User: A tyrosine on one of the target's helices meets both CDR1 and CDR3 of this nanobody. The target is a Clostridium protein containing a phage integrase N-terminal SAM-like domain.

Target: MSELRNKMKMYMELKGYSSITIKYYLRNISNFAKFYNKSPQLLGEKEINGYLYYCITEKQLTERSVNIIYSTLKLLYTKILM

Starting nanobody: QVQLQESGGGLVQAGGSLTLSCAVSGLTFSNFDMGWFRQAPGKEREFVAAIRASDGSTYYTDSVKGRFTISRDNAKNTVFLQMNSLKPEDTAVYYCAAAFDLFSRISGDPDLYVYWGQGTQVTVSS

A model of the two together, with the target as the first chain:
Amino acid sequence: MSELRNKMKMYMELKGYSSITIKYYLRNISNFAKFYNKSPQLLGEKEINGYLYYCITEKQLTERSVNIIYSTLKLLYTKILM
Amino acid sequence: QVQLQESGGGLVQAGGSLTLSCAVSGLTFSNFDMGWFRQAPGKEREFVAAIRASDGSTYYTDSVKGRFTISRDNAKNTVFLQMNSLKPEDTAVYYCAAAFDLFSRISGDPDLYVYWGQGTQVTVSS
């Protein structure tokens, strides 16, 4: 988690994300990992869909909030974890 | 509130054509891959076609290849299914569905689709 967190933070700083946005994205990653009790490196697209579905149906998050979580996980897996 | 609303179903003779539409609201359409599924009476729901948000690539189940065309209009938040050369075995309720556009290839797995429409009946008579 700490190495992954640092890679994500550094990438986002280099791309010019605000400190507030970075804070939310890192929290989203932590919450995702806690939901499955596993490092995101061990998770994949099925777990991402399952988590987003949980956020929609059980947490009843707004579409805006779910899109932010989606954007977080898409960034993590396409730019950081590849 | 997210809404997927199918339209364009109806009764058509074998060999005929129909165009289904699915109007999508309450979501960021460009973040979602769109799919069509169908369910005939007494059968399991089956995948028909899908179109990817990121690159527009398409995927079809074998039984509809060459006859059906999926397309999307991102300006109108609408996905379409053009159905040509219709057969009685195409008779089903057709469902529009949305899945988050992620890093994997387009999928026919219904478990990956998080939003579903109410369905529109297509009936093909001989």

Advisor: That is target Tyr70, numbering sequentially along each chain rather than by an antibody scheme. Every structure and outcome here is computed, without experimental confirmation. Each variant is compared with the baseline, the best design so far.

User: Binder Asn31, in CDR1, rests against that tyrosine. What happens to binding with Asn31 to Phe?

Advisor: Predicted binding is roughly unchanged, so Asn31 stays. The ring lies against target Asn67 and Tyr70, with no evident benefit.

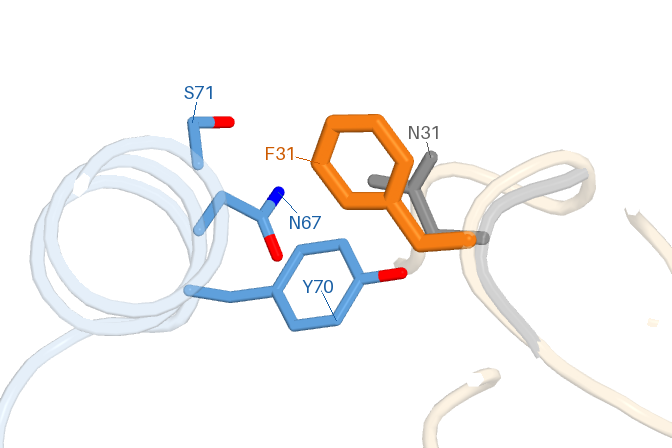
Asn31 to Phe, with the old side chain gray, the new one orange, and target Asn67, Tyr70 and Ser71 blue. In every panel, a dashed line is a polar contact in that particular model; the discussion ignores those that don't recur across predictions.

User: How does Asn31 to Lys, at the same spot, compare with the baseline?

Advisor: It falls far short in predicted affinity and is dropped. The model cannot place this variant reliably, so its contacts offer no explanation.

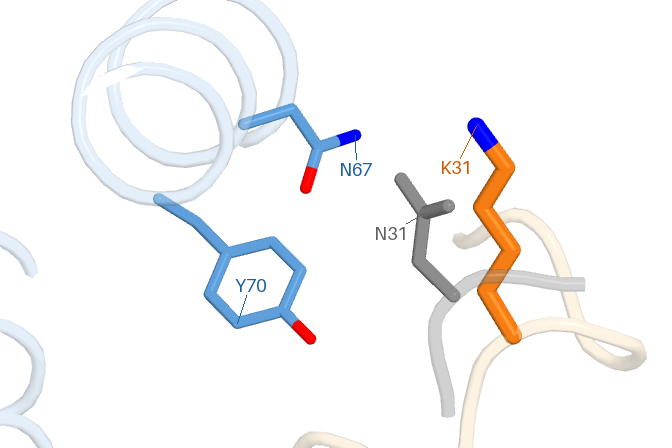
Asn31 to Lys, with target Asn67 and Tyr70.

User: Binder Leu102, in CDR3, nestles against target Glu45, Ile48 and Tyr70. Should I expect Leu102 to Thr to boost binding?

Advisor: No, expect a decline, so leucine stays. Threonine hydrogen-bonds to target Glu45 but loses Ile48 and Tyr70, and binder Asp101 loses its bonds to target Lys74. Leucine's nonpolar bulk probably seats this stretch of loop.

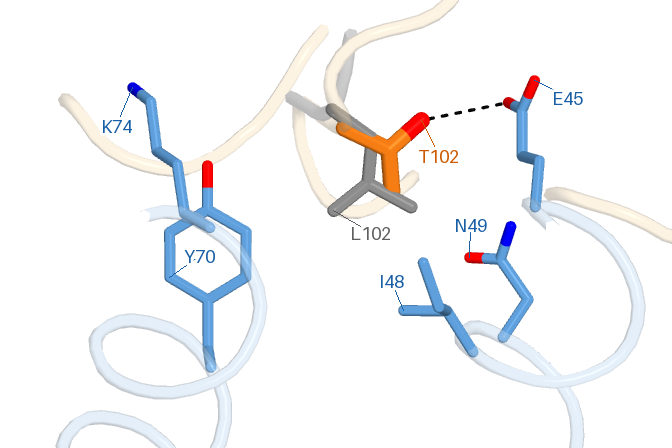
Leu102 to Thr, with target Glu45, Ile48, Tyr70 and Lys74.

User: Binder Ser104, in CDR3, hydrogen-bonds to target Glu45 through backbone and side chain. What does Ser104 to Lys do?

Advisor: Modelled binding hardly moves, and serine remains. Lysine loses both bonds and only grazes Glu45, forming no salt bridge. The contacts don't explain why this costs so little.

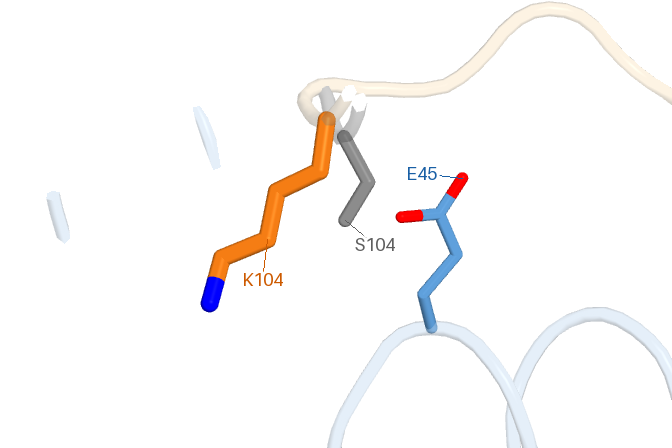
Ser104 to Lys, with target Glu45.

User: Binder Val114, late in CDR3, touches target Tyr53 and Ile56. How does Val114 to Pro compare?

Advisor: It outperforms the baseline in the prediction and replaces it. Proline meets target Asn49 and Tyr53. Binder Phe100 loses target Val66 but gains a backbone hydrogen bond to Asn49, while binder Asp111 and Leu112 reach target Lys46. Proline's rigid backbone may favor a better-fitting loop shape.

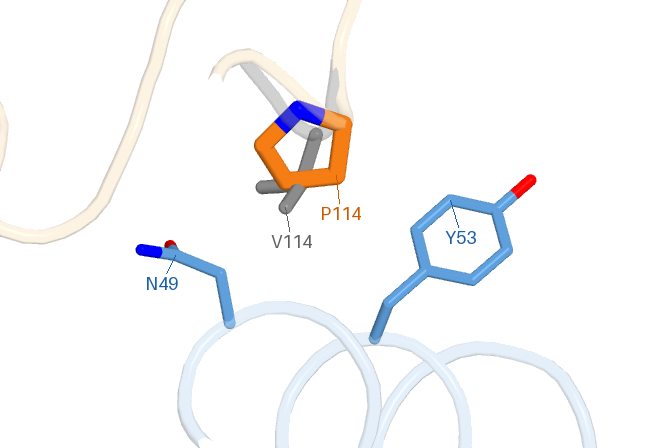
Val114 to Pro, with target Asn49 and Tyr53 and the old binder overlaid on the new pose.

User: Should Ser104 to Met, replacing the serine bonded to target Glu45, strengthen binding?

Advisor: No, a decline is predicted, and serine stays. Methionine leans on Glu45 without either hydrogen bond. That loss may contribute, but lysine tolerated it on the earlier baseline, so it cannot be the whole explanation.

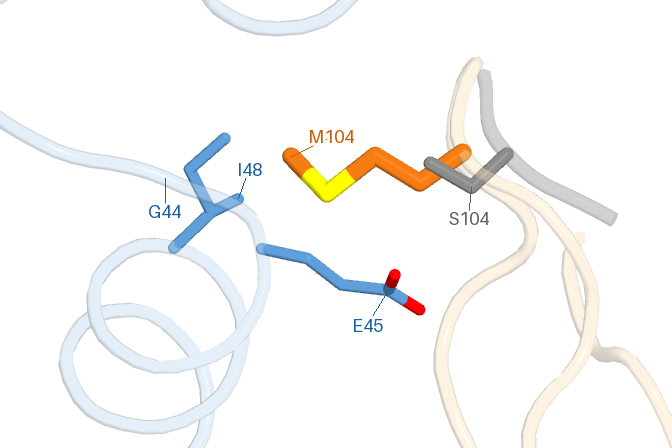
Ser104 to Met, with target Gly44, Glu45 and Ile48.

User: Binder Ala99, early in CDR3, just brushes target Asn49. What happens with Ala99 to Val?

Advisor: Predicted binding improves, and Val99 joins the baseline. Valine also just brushes Asn49, while the recently gained hydrogen bond to that residue and the contacts with target Lys46 disappear. The contacts don't account for the gain; perhaps the branched side chain steadies the loop.

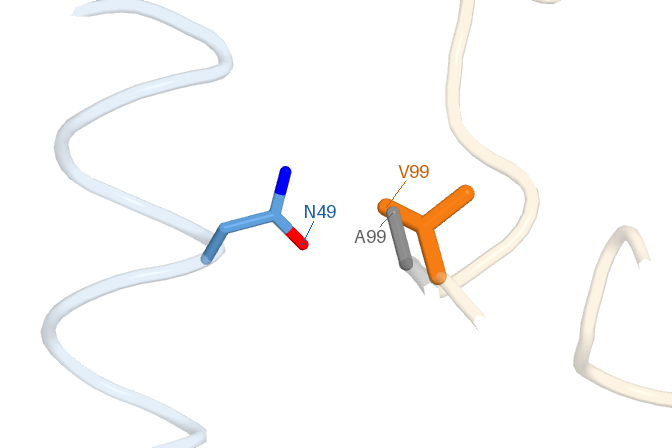
Ala99 to Val, with target Asn49.

User: Binder Phe103, in CDR3, lies against target Glu45, Ile48, Tyr77 and Thr78, its backbone bonded to Glu45. How does Phe103 to His measure up?

Advisor: Its computed affinity is far below the baseline's, so phenylalanine stays. Histidine keeps only target Thr78, and binder Asp101 and Ser104 lose backbone bonds to target Lys74 and Glu45, respectively. This patch seems to need the larger, less polar ring.

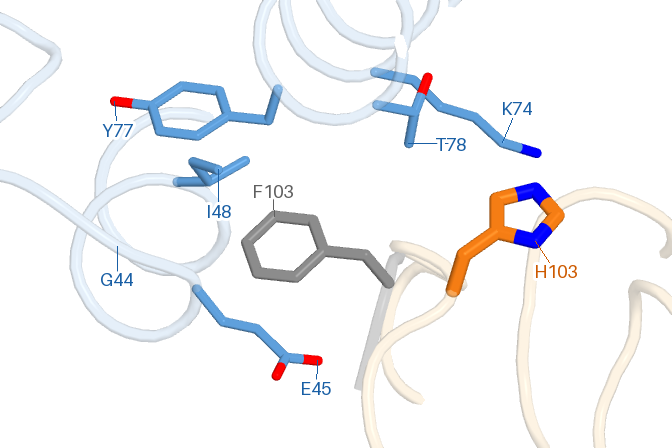
Phe103 to His, with target Glu45, Ile48, Tyr77 and Thr78.

User: Binder Asp101, in CDR3, forms a salt bridge with target Lys74 and backbone hydrogen bonds to Tyr70 and Lys74. Should I expect a boost from Asp101 to Trp?

Advisor: No, expect a steep decline; aspartate stays. Tryptophan keeps the bond to target Tyr70 but merely rests against Lys74. Added bulk apparently cannot replace the charge pairing and the lost backbone bond.

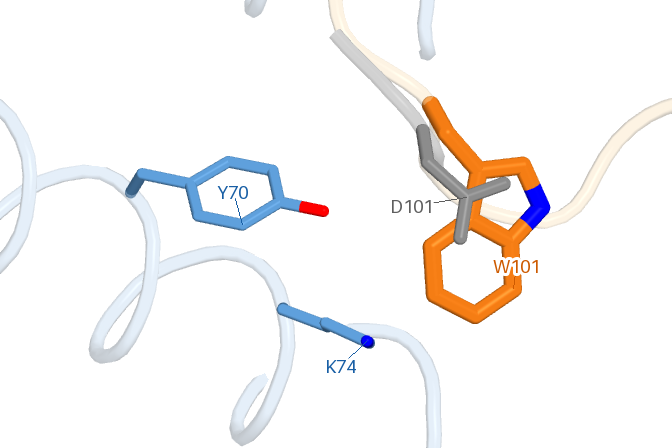
Asp101 to Trp, with target Tyr70 and Lys74.

User: Binder Phe32, in CDR1, has no lasting contact with the target. What if we go with Phe32 to Leu?

Advisor: Modelled binding improves, and Leu32 is carried forward. Leucine makes no consistent contact either, but binder Leu27 now reaches target Ile56. The effect is probably indirect, through how CDR1 settles.

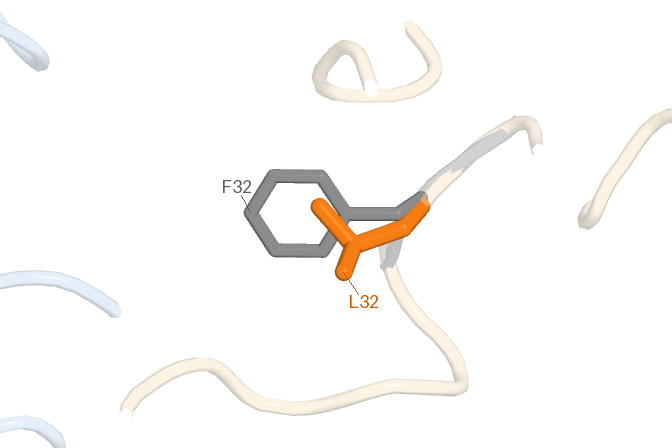
Phe32 to Leu, with no target residue near enough to draw.

User: Binder Asn31 now hydrogen-bonds to target Asn67 besides touching Tyr70. How does Asn31 to Phe compare on this baseline?

Advisor: The two match closely in predicted affinity, so Asn31 remains. The ring touches both target residues, perhaps offsetting the lost hydrogen bond.

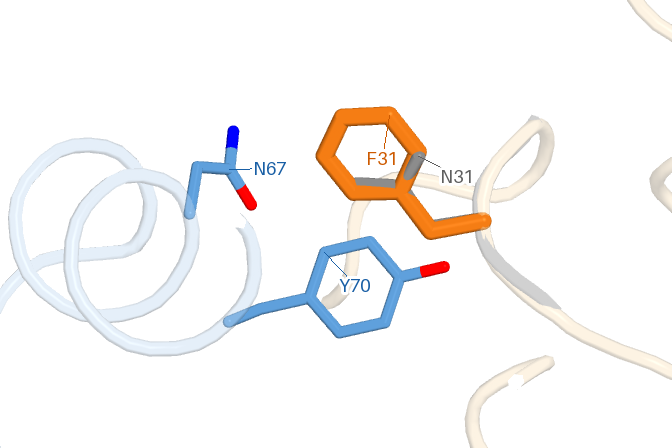
Asn31 to Phe, with target Asn67 and Tyr70.

User: Would Asn31 to Tyr, starting from those same contacts, boost binding?

Advisor: No, expect about the same, and the baseline stands. Like phenylalanine, tyrosine lies against target Asn67 and Tyr70, and its hydroxyl appears to add nothing.

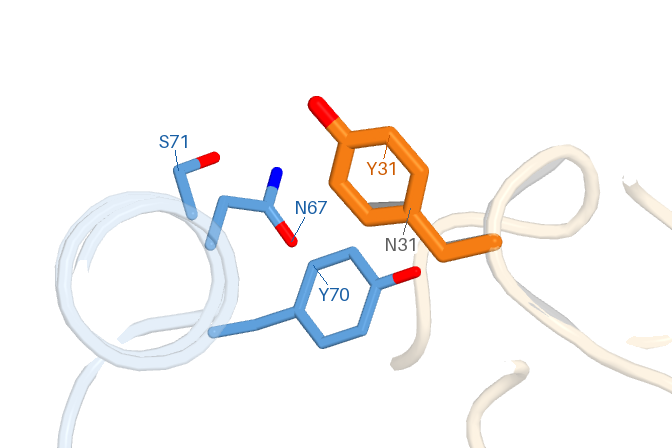
Asn31 to Tyr, with target Asn67, Tyr70 and Ser71.

User: Binder Asp111, in CDR3, no longer holds any stable target contact. What happens with Asp111 to Ser?

Advisor: Predicted binding is roughly unchanged, so aspartate stays. Serine finds no partner either, suggesting that this charge matters little here.

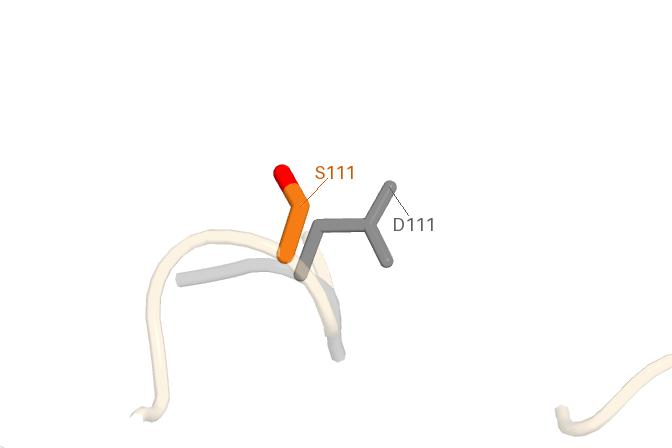
Asp111 to Ser, with no target residue near enough to draw.

User: Nearby binder Asp109 also lacks a regular target partner. How does Asp109 to Ser compare?

Advisor: It is predicted to match the baseline closely and is not kept. Serine remains unengaged, and a new contact between binder Thr28 and target Asn67 brings no apparent advantage.

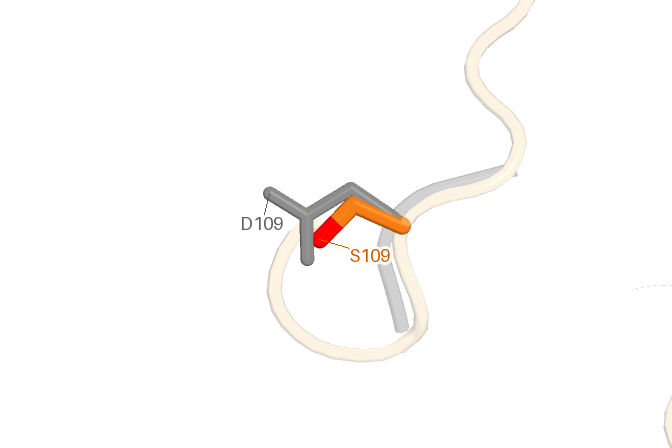
Asp109 to Ser, with no target residue near enough to draw.

User: Binder Tyr115, at the end of CDR3, sits against target Tyr53 and Ile56. Is Tyr115 to Asp likely to help?

Advisor: No, expect much weaker binding, so tyrosine stays. Aspartate keeps target Tyr53 but loses Ile56, and new contacts from binder Val99 and Phe100 to target Asn49 don't compensate. A short, charged group probably suits this hydrophobic surface poorly.

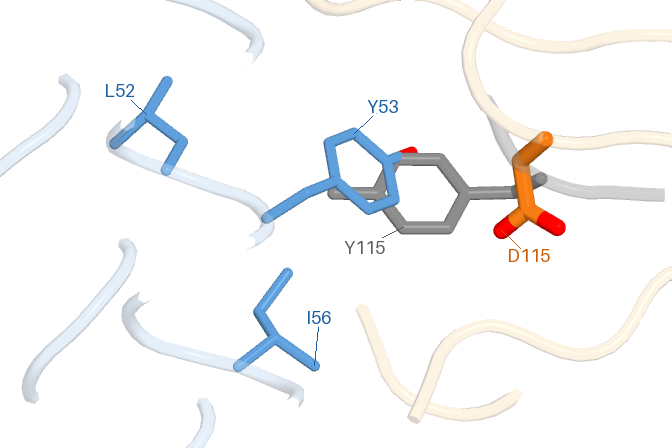
Tyr115 to Asp, with target Leu52, Tyr53 and Ile56.

User: Binder Leu102 still touches target Glu45, Ile48 and Tyr70. What does Leu102 to Asn do?

Advisor: Predicted binding gets far weaker, and leucine is retained. Asparagine touches only target Glu45, binder Phe103 slips off that residue, and binder Asp101 loses its bonds to target Lys74. As with threonine, a polar replacement seems to unseat its neighbors.

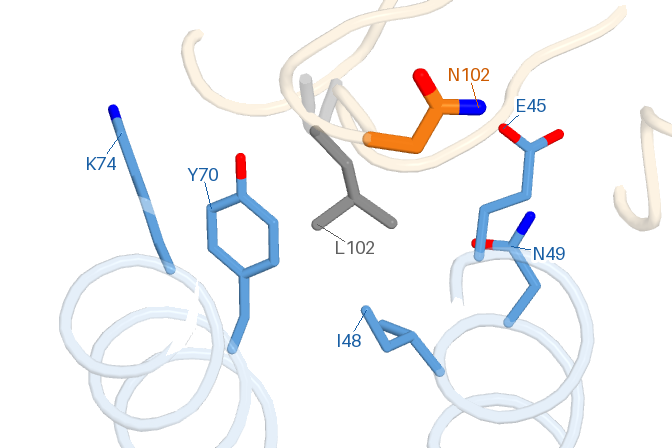
Leu102 to Asn, with target Glu45, Ile48, Tyr70 and Lys74.

User: Binder Ser104 still hydrogen-bonds to target Glu45. How does Ser104 to Arg compare?

Advisor: It falls short in the prediction, so serine stays. Arginine makes no persistent target contact, despite the glutamate's opposite charge. Long side chains may struggle to reproduce serine's bonding geometry, though why lysine was tolerated remains unclear.

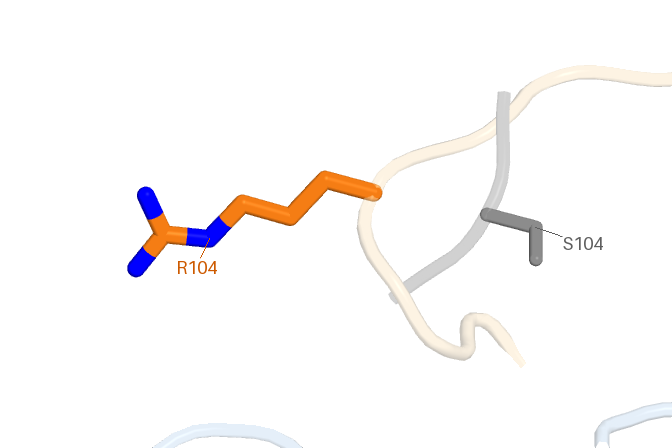
Ser104 to Arg, with the old binder overlaid on the new pose and no target residue near enough to draw.

User: Which design comes out best overall?

Advisor: The one combining Val114 to Pro, Ala99 to Val and Phe32 to Leu. Its predicted binding is far better than the starting nanobody's, and its interface is modelled with confidence.

Final nanobody: QVQLQESGGGLVQAGGSLTLSCAVSGLTFSNLDMGWFRQAPGKEREFVAAIRASDGSTYYTDSVKGRFTISRDNAKNTVFLQMNSLKPEDTAVYYCAAVFDLFSRISGDPDLYPYWGQGTQVTVSS

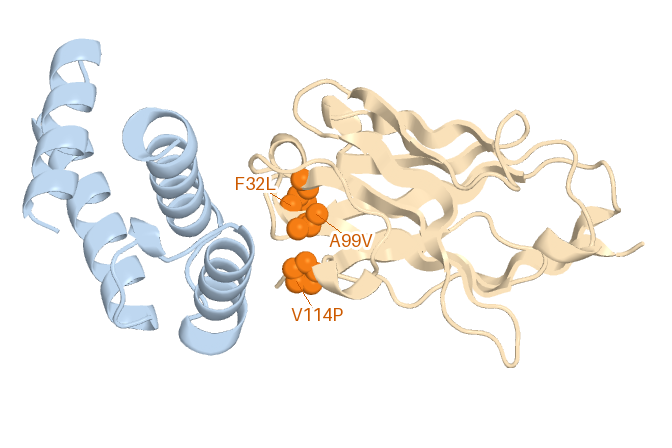
The final complex, with the target pale blue, the binder pale orange and the changed side chains as orange spheres.

User: What does this target want from a binder?

Advisor: The predictions favor a CDR3 that pairs hydrophobic packing with a well-placed charge. That means acidic Asp101 facing target Lys74, nonpolar Leu102 against target Ile48 and Tyr70, aromatic Phe103 against target Ile48, Tyr77 and Thr78, and aromatic Tyr115 over target Tyr53 and Ile56. Small, hydrogen-bonding Ser104 suits target Glu45. Binder Phe100 covers target Leu52, Ile56 and Tyr70, and binder Thr28 bonds to target Glu63 and Asn67, though no variant tests either.

They also favor Pro114, Val99 and Leu32 in the binder, probably for loop shape. Binder position 31 accepts asparagine, phenylalanine or tyrosine, and positions 109 and 111 each tolerate serine. They argue against lysine at 31, tryptophan at 101, polar replacements at 102 or 103, methionine or arginine at 104, and aspartate at 115.